# Shaping a nanobody against a DUF2019 protein

The target is a DUF2019 domain-containing protein from Bacillales. Its site is almost entirely helical, mixing hydrophobic side chains with polar ones, several of them acidic.

Target sequence: MKNDELIEEYVSLIIEQGKAFEDANDKLNNKLDSRAEKIFEKISKSNQLKKMIMYLNHENDYVKFAVASKVYSFEPELSKEALKKVADGDSLLKMVVEITLNEINN

Starting nanobody (VHH): QVQLVESGGGLVQPGGSLRLSCAASGFTFYLYPMNWYRQVPGQGLEWVTSIFLGGLALYADSVKGRFTVSRDNPKSTVSLQMNSLKPEDTGVYYCMARNYFDGDEIHWGQGTQVTVSS

Predicted starting complex, target first:
Amino acid sequence: MKNDELIEEYVSLIIEQGKAFEDANDKLNNKLDSRAEKIFEKISKSNQLKKMIMYLNHENDYVKFAVASKVYSFEPELSKEALKKVADGDSLLKMVVEITLNEINN
Amino acid sequence: QVQLVESGGGLVQPGGSLRLSCAASGFTFYLYPMNWYRQVPGQGLEWVTSIFLGGLALYADSVKGRFTVSRDNPKSTVSLQMNSLKPEDTGVYYCMARNYFDGDEIHWGQGTQVTVSS
């Protein structure tokens, strides 16, 4: 699968995982987490991690959060900017992201 | 009942590697930031690393580039890969979970000993 197709599959899984998070569906959340992690490993092995940086601007807050978490080690400032936008949004992630930002800035 | 059980400690030579594991139970694991602390002989408790819900990891300067934290949410485990170990890494390593969502409760494991010595 090409990197663009891999990243699109990853994003689709993260959007679905976000709905599972909102529904408190722990079993589905964990299943989707496993699938997303497997796709992420393929993205990483293809040396295309930098293409994920553009998804820090994705409209879906769960995508912003997931991508920010994955690229933080090499793009910490862009990741922090994306996390701040999630904290300003309407998703259930607001408190999780506020905790994350507080720990990053310490 | 919340339980955190560390494993994987041992005796290793300088430059060696160890992998610690923390098995968690009694709470919804994927919701929690997970942490490693260590008690170094002659010093207080020292923060080593934290890993957050999305896998974002933070490291103490003393371990950056040598230690890697990871989590397996379906298995409710957090792991610490320790490479290029030094005598100064000797200590008791504790897993910690902090519940920011309900009462800001802190839960500690019993610890696992890591000894780095010639």

All structures and outcomes here come from computation, and none from experiment. Residues are numbered sequentially along each chain, not by an antibody scheme. Each design is built on, and compared with, the best so far, called the template.

## Design 1

Q: What do L53R, G54N and L58Y do together in the binder's CDR2?

A: They are predicted to impair binding greatly. In the template, Leu53 rests on target Phe65 and Val96, and Leu58 on target Tyr72, Glu103 and Ile104. The variant cannot be placed reliably. Arginine may suit that hydrophobic spot poorly, but its effect is not isolated.

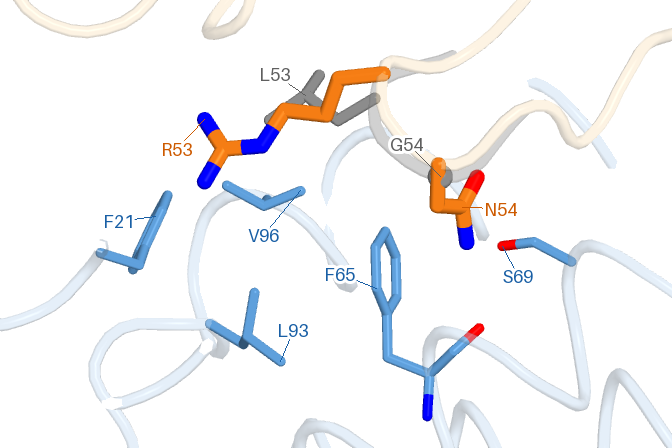
L53R and G54N overlaid on the template's pose near target Phe65, Ser69 and Val96, with old side chains gray, new ones orange and target residues blue. In every panel, a dashed line is a polar contact in that particular model; the text follows the consensus of the predictions, so the two can differ.

## Design 2

Q: How does L31K fare in CDR1?

A: It brings a large predicted loss. Binder Leu31 lies against target Phe21, and with lysine no dependable pose emerges. A charge beside that aromatic ring is probably unwelcome.

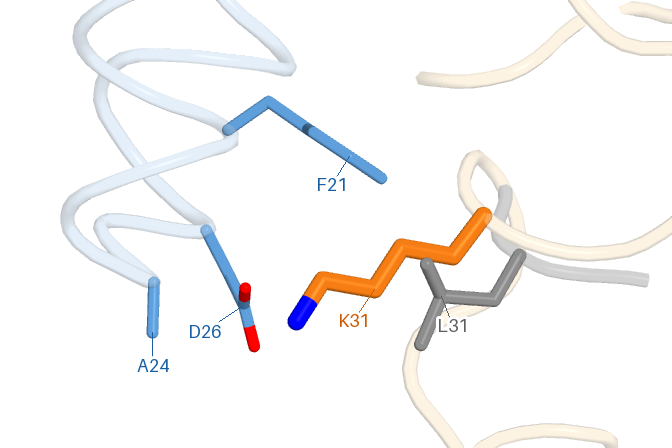
L31K with target Phe21, Ala24 and Asp26.

## Design 3

Q: What follows from Y30L, L56I and L58W?

A: The design is predicted to bind far worse, and its placement is uncertain. Leucine cannot reproduce binder Tyr30's hydrogen bond to target Asp26, and the other replacements reshape side chains that met target Tyr72 and Ile104. Any of them could contribute.

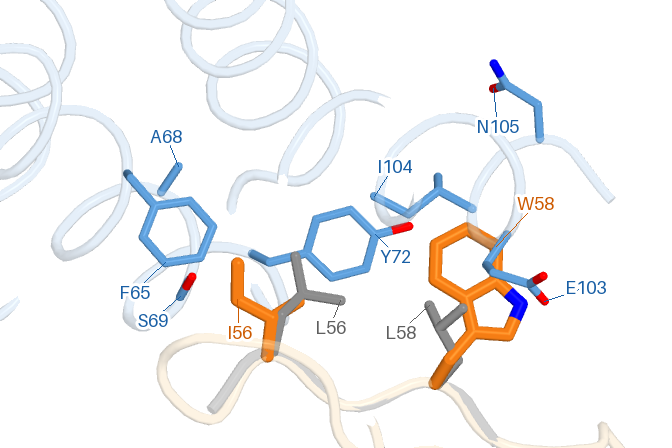
L58W and L56I overlaid on the template's pose near target Tyr72, Glu103 and Ile104.

## Design 4

Q: What happens with G55H in CDR2?

A: A large predicted gain follows. Binder Gly55 only grazes target Ser69, whereas histidine hydrogen-bonds to target Asp33 and leans on Glu37. Its compact polar ring seems to fit this acidic patch. This design becomes the template.

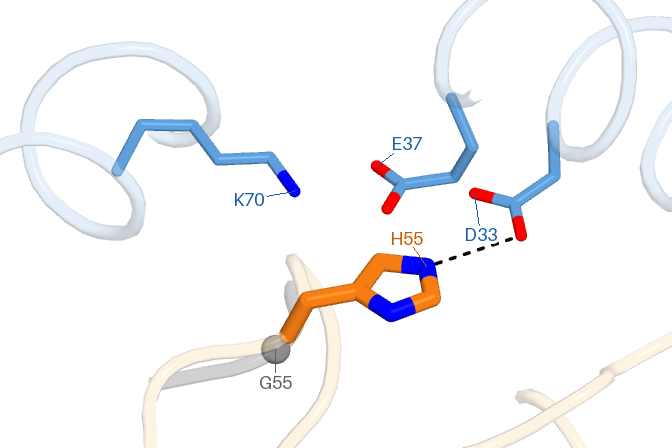
G55H with target Asp33, Glu37 and Lys70.

## Design 5

Q: How do Y30E, L53W and G54S compare with this template?

A: They are computed to be strongly unfavorable. Binder Trp53 adds contact with target Leu93, and binder Ser54 hydrogen-bonds to target Ser69. However, binder Glu30 puts a negative charge beside target Asp26, tyrosine's former partner. Repulsion plausibly outweighs the additions.

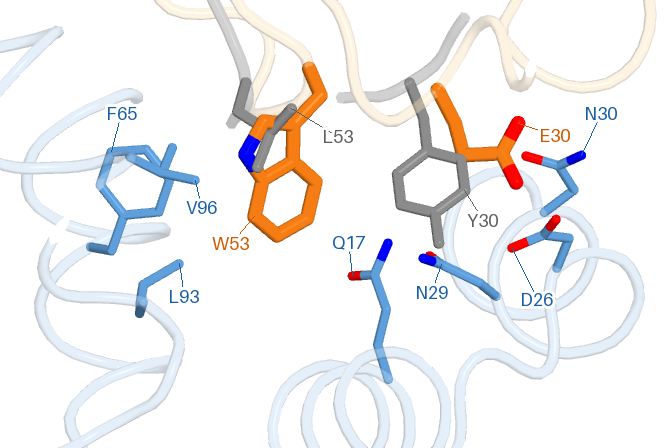
L53W and Y30E with target Asp26, Phe65, Leu93 and Val96.

## Design 6

Q: What about P33W in CDR1 with Y100S and F101I in CDR3?

A: The predicted loss is large. Binder Trp33 reaches target Val96, Ile99 and Thr100, but the smaller CDR3 residues only skim the surface their aromatic predecessors covered. The pose shifts and, despite new hydrogen bonds, binder Phe52 loses its packing and binder Tyr30 its bond to target Asp26.

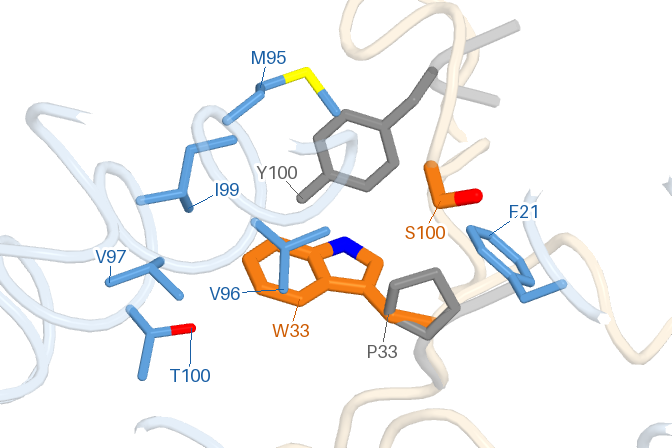
Y100S and P33W near target Met95, Val96 and Ile99, with the old binder overlaid on the new pose.

## Design 7

Q: Where do L31M, L53I and H55Q lead?

A: They are predicted to impair binding severely. The replaced residues engaged target Phe21, Phe65, Val96, Asp33 and Glu37. Without a trustworthy pose, contacts cannot tell us which change matters.

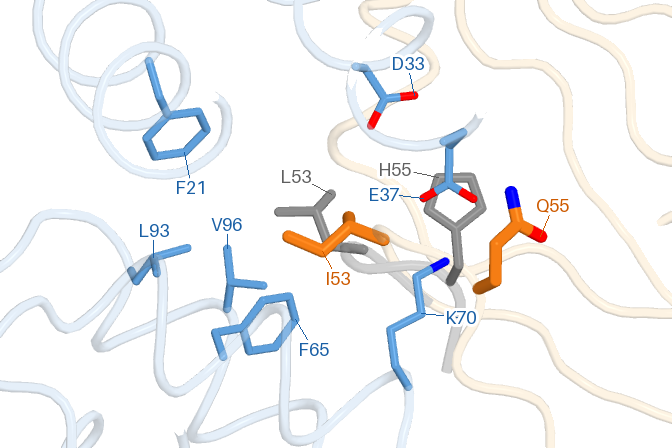
L53I and H55Q with target Asp33, Glu37, Phe65 and Val96.

## Design 8

Q: What does G54Y do in CDR2?

A: It is predicted to improve binding. Glycine makes only glancing contact, while tyrosine settles against target Ile14, Phe65 and Ala66, with a backbone hydrogen bond to target Lys70. Covering this nonpolar surface likely explains the gain. G54Y joins G55H in the template.

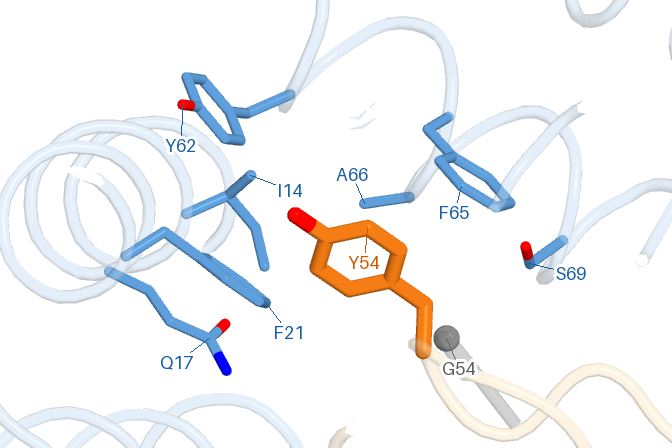
G54Y with target Ile14, Phe65 and Ala66.

## Design 9

Q: And T28I in CDR1?

A: Predicted binding is essentially unchanged. Threonine and isoleucine both merely brush target Asp26, suggesting a peripheral position. The template keeps Thr28.

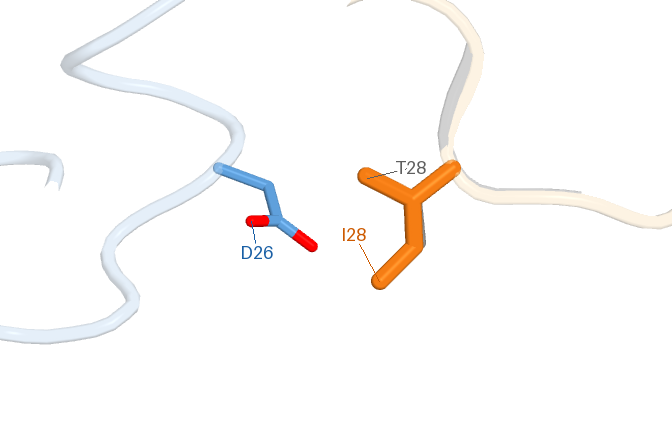
T28I with target Asp26.

## Design 10

Q: What does Y30E do by itself?

A: It is computed to be highly unfavorable. Binder Tyr30 nestles against target Phe21, Asp26 and Asn29 and hydrogen-bonds to the aspartate. Glutamate gives this up and brings like charges together, so it could account for much of the loss in design 5.

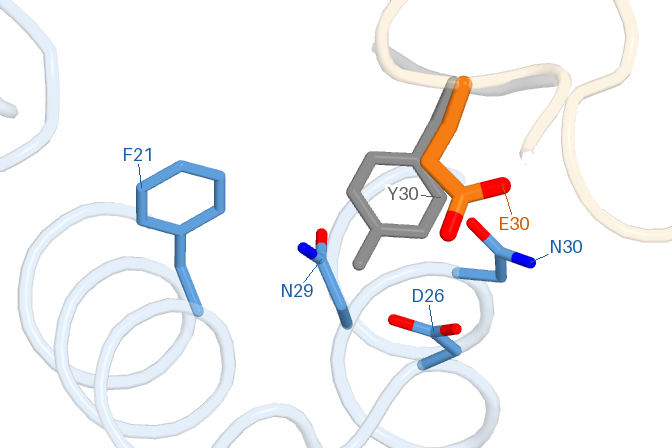
Y30E with target Phe21, Asp26 and Asn29.

## Design 11

Q: How does the combination of Y30F, Y54E and Y100L fare?

A: It is predicted to bind much worse, and no reliable pose is found. The hydroxyls available to target Asp26 and Glu103 disappear, and a charge replaces the ring against target Ile14 and Phe65. That charge may be costly, but the effects cannot be separated.

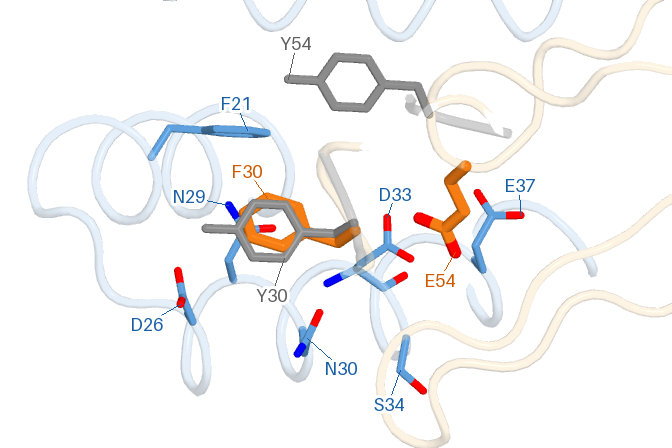
Y54E and Y30F overlaid on the template's pose, with target Phe21, Asp26, Asp33 and Glu37.

## Design 12

Q: What comes of H55W?

A: The result is a large predicted loss. Like histidine, tryptophan hydrogen-bonds to target Asp33 and touches Glu37, so the contacts do not explain it. Perhaps the larger ring fits less comfortably.

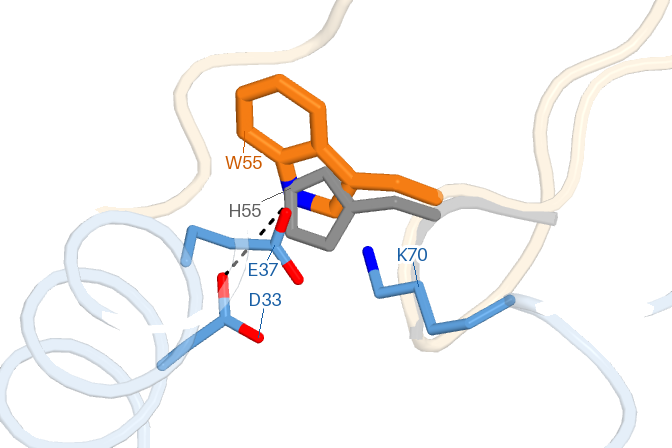
H55W with target Asp33, Glu37 and Lys70.

## Design 13

Q: What happens with P33A in CDR1 plus R98K and Y100L in CDR3?

A: Together they give a predicted gain. Binder Lys98 forms a salt bridge with target Glu103, where arginine had no lasting contact. Binder Leu100 gives up tyrosine's hydrogen bond to that glutamate but meets target Val96 as well as Ile99. Binder Ala33 makes no stable contact, and binder Phe101 leaves target Met95.

Lysine may take over the polar role while leucine serves the nonpolar one, though no replacement earns the credit alone. All three enter the template.

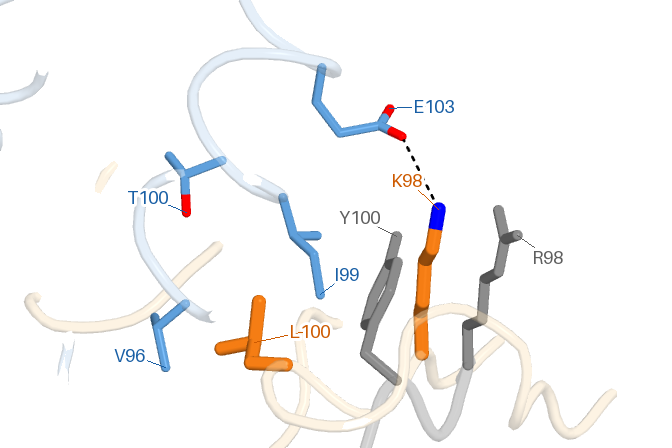
Y100L and R98K near target Val96, Ile99 and Glu103, with the old binder overlaid on the new pose.

## Design 14

Q: What is the effect of F52Y, L56Q and K98N?

A: The design is predicted to bind worse. The salt bridge to target Glu103 vanishes, binder position 52 loses target Thr100, and binder positions 56 and 58 both lose target Tyr72. The cost may be shared.

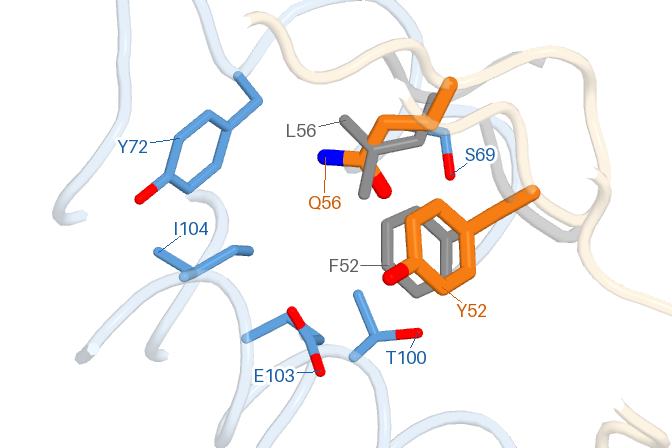
L56Q and F52Y with target Ser69, Tyr72, Thr100 and Glu103.

## Design 15

Q: How does L56T fare alone in CDR2?

A: It is predicted to impair binding. Threonine hydrogen-bonds to target Ser69 but loses leucine's contact with target Tyr72, as does neighboring binder Leu58. The new bond apparently does not repay the lost packing.

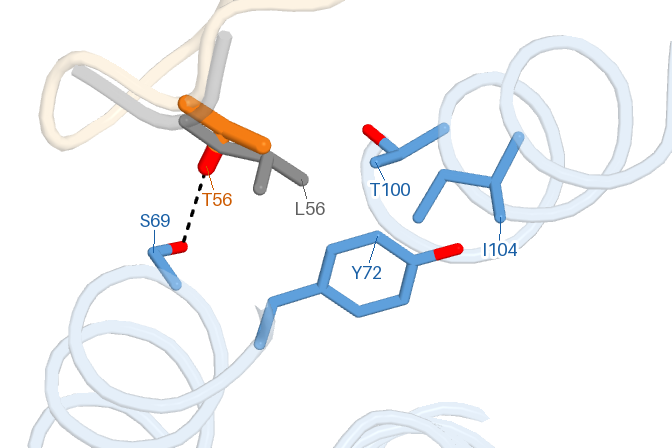
L56T with target Ser69, Tyr72 and Ile104.

## Design 16

Q: What does L31M do on its own?

A: It is computed to be about neutral, although methionine does not hold leucine's contact with target Phe21. That contact seems dispensable, which points to lysine's charge as the problem in design 2. The template keeps Leu31.

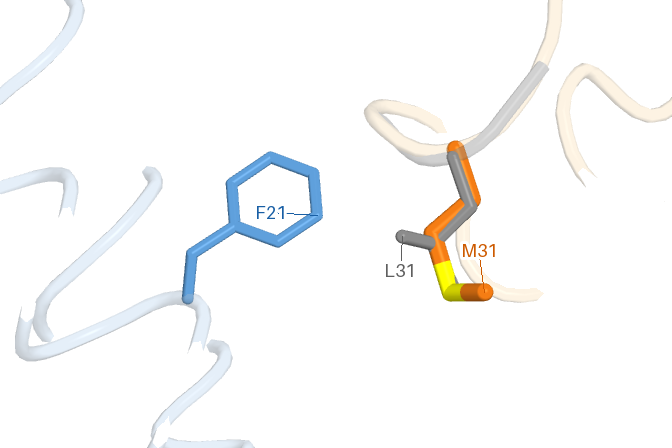
L31M with target Phe21.

## Design 17

Q: What follows from L31V, L56D and F101D, one in each CDR?

A: They bring a large predicted loss. Binder Val31 still meets target Phe21, but binder Asp101 loses that ring and binder Asp56 loses target Tyr72. Some contacts form elsewhere, while binder Tyr30 releases target Asp26 and binder Leu53 leaves target Phe65. Short, charged aspartates probably cover aromatic surfaces poorly.

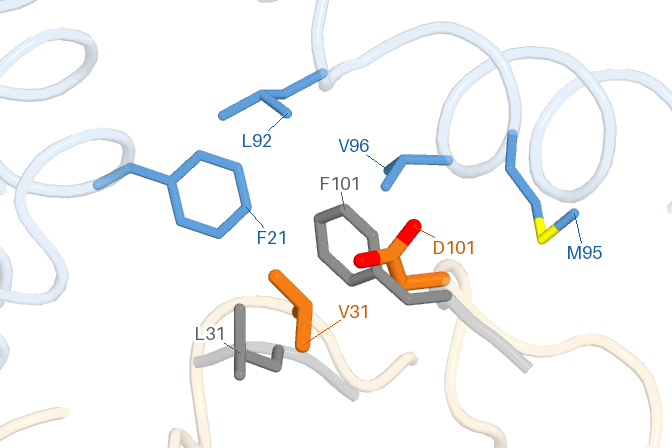
F101D and L31V with target Phe21, Met95 and Val96.

## What this target wants

The best is design 13, which carries P33A, G54Y, G55H, R98K and Y100L. It is predicted to bind far better than the start, with a confidently modelled interface.

Final sequence: QVQLVESGGGLVQPGGSLRLSCAASGFTFYLYAMNWYRQVPGQGLEWVTSIFLYHLALYADSVKGRFTVSRDNPKSTVSLQMNSLKPEDTGVYYCMAKNLFDGDEIHWGQGTQVTVSS

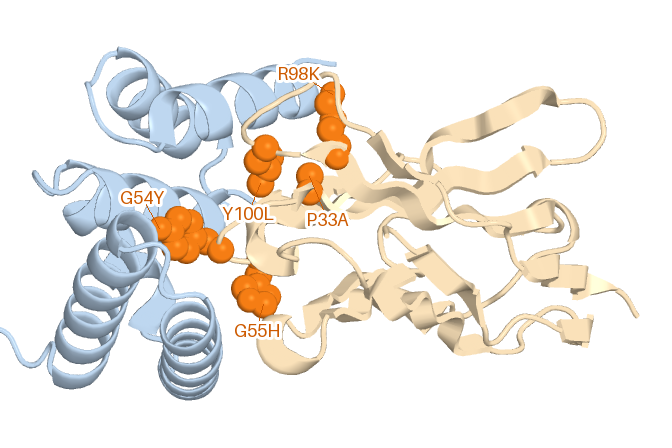
The final complex, with the target pale blue, the binder pale orange and side chains that differ from the start as orange spheres.

The predictions favor hydrophobic and aromatic side chains over the target's nonpolar surface. Single replacements support binder Tyr54 against target Ile14, Phe65 and Ala66, and binder Leu56 against target Tyr72. Binder Phe52, Leu53, Leu58, Leu100 and Phe101 extend the packing, though their evidence comes from combined replacements.

At the acidic residues, the predictions favor specific partners: binder Tyr30 for target Asp26, binder His55 for target Asp33 and Glu37, and, less certainly, binder Lys98 for target Glu103.

The binder tolerates isoleucine at 28 and methionine at 31. The predictions argue against glutamate at 30, lysine at 31, tryptophan at 55 and threonine at 56, and more tentatively against charges at 53, 54, 56 and 101.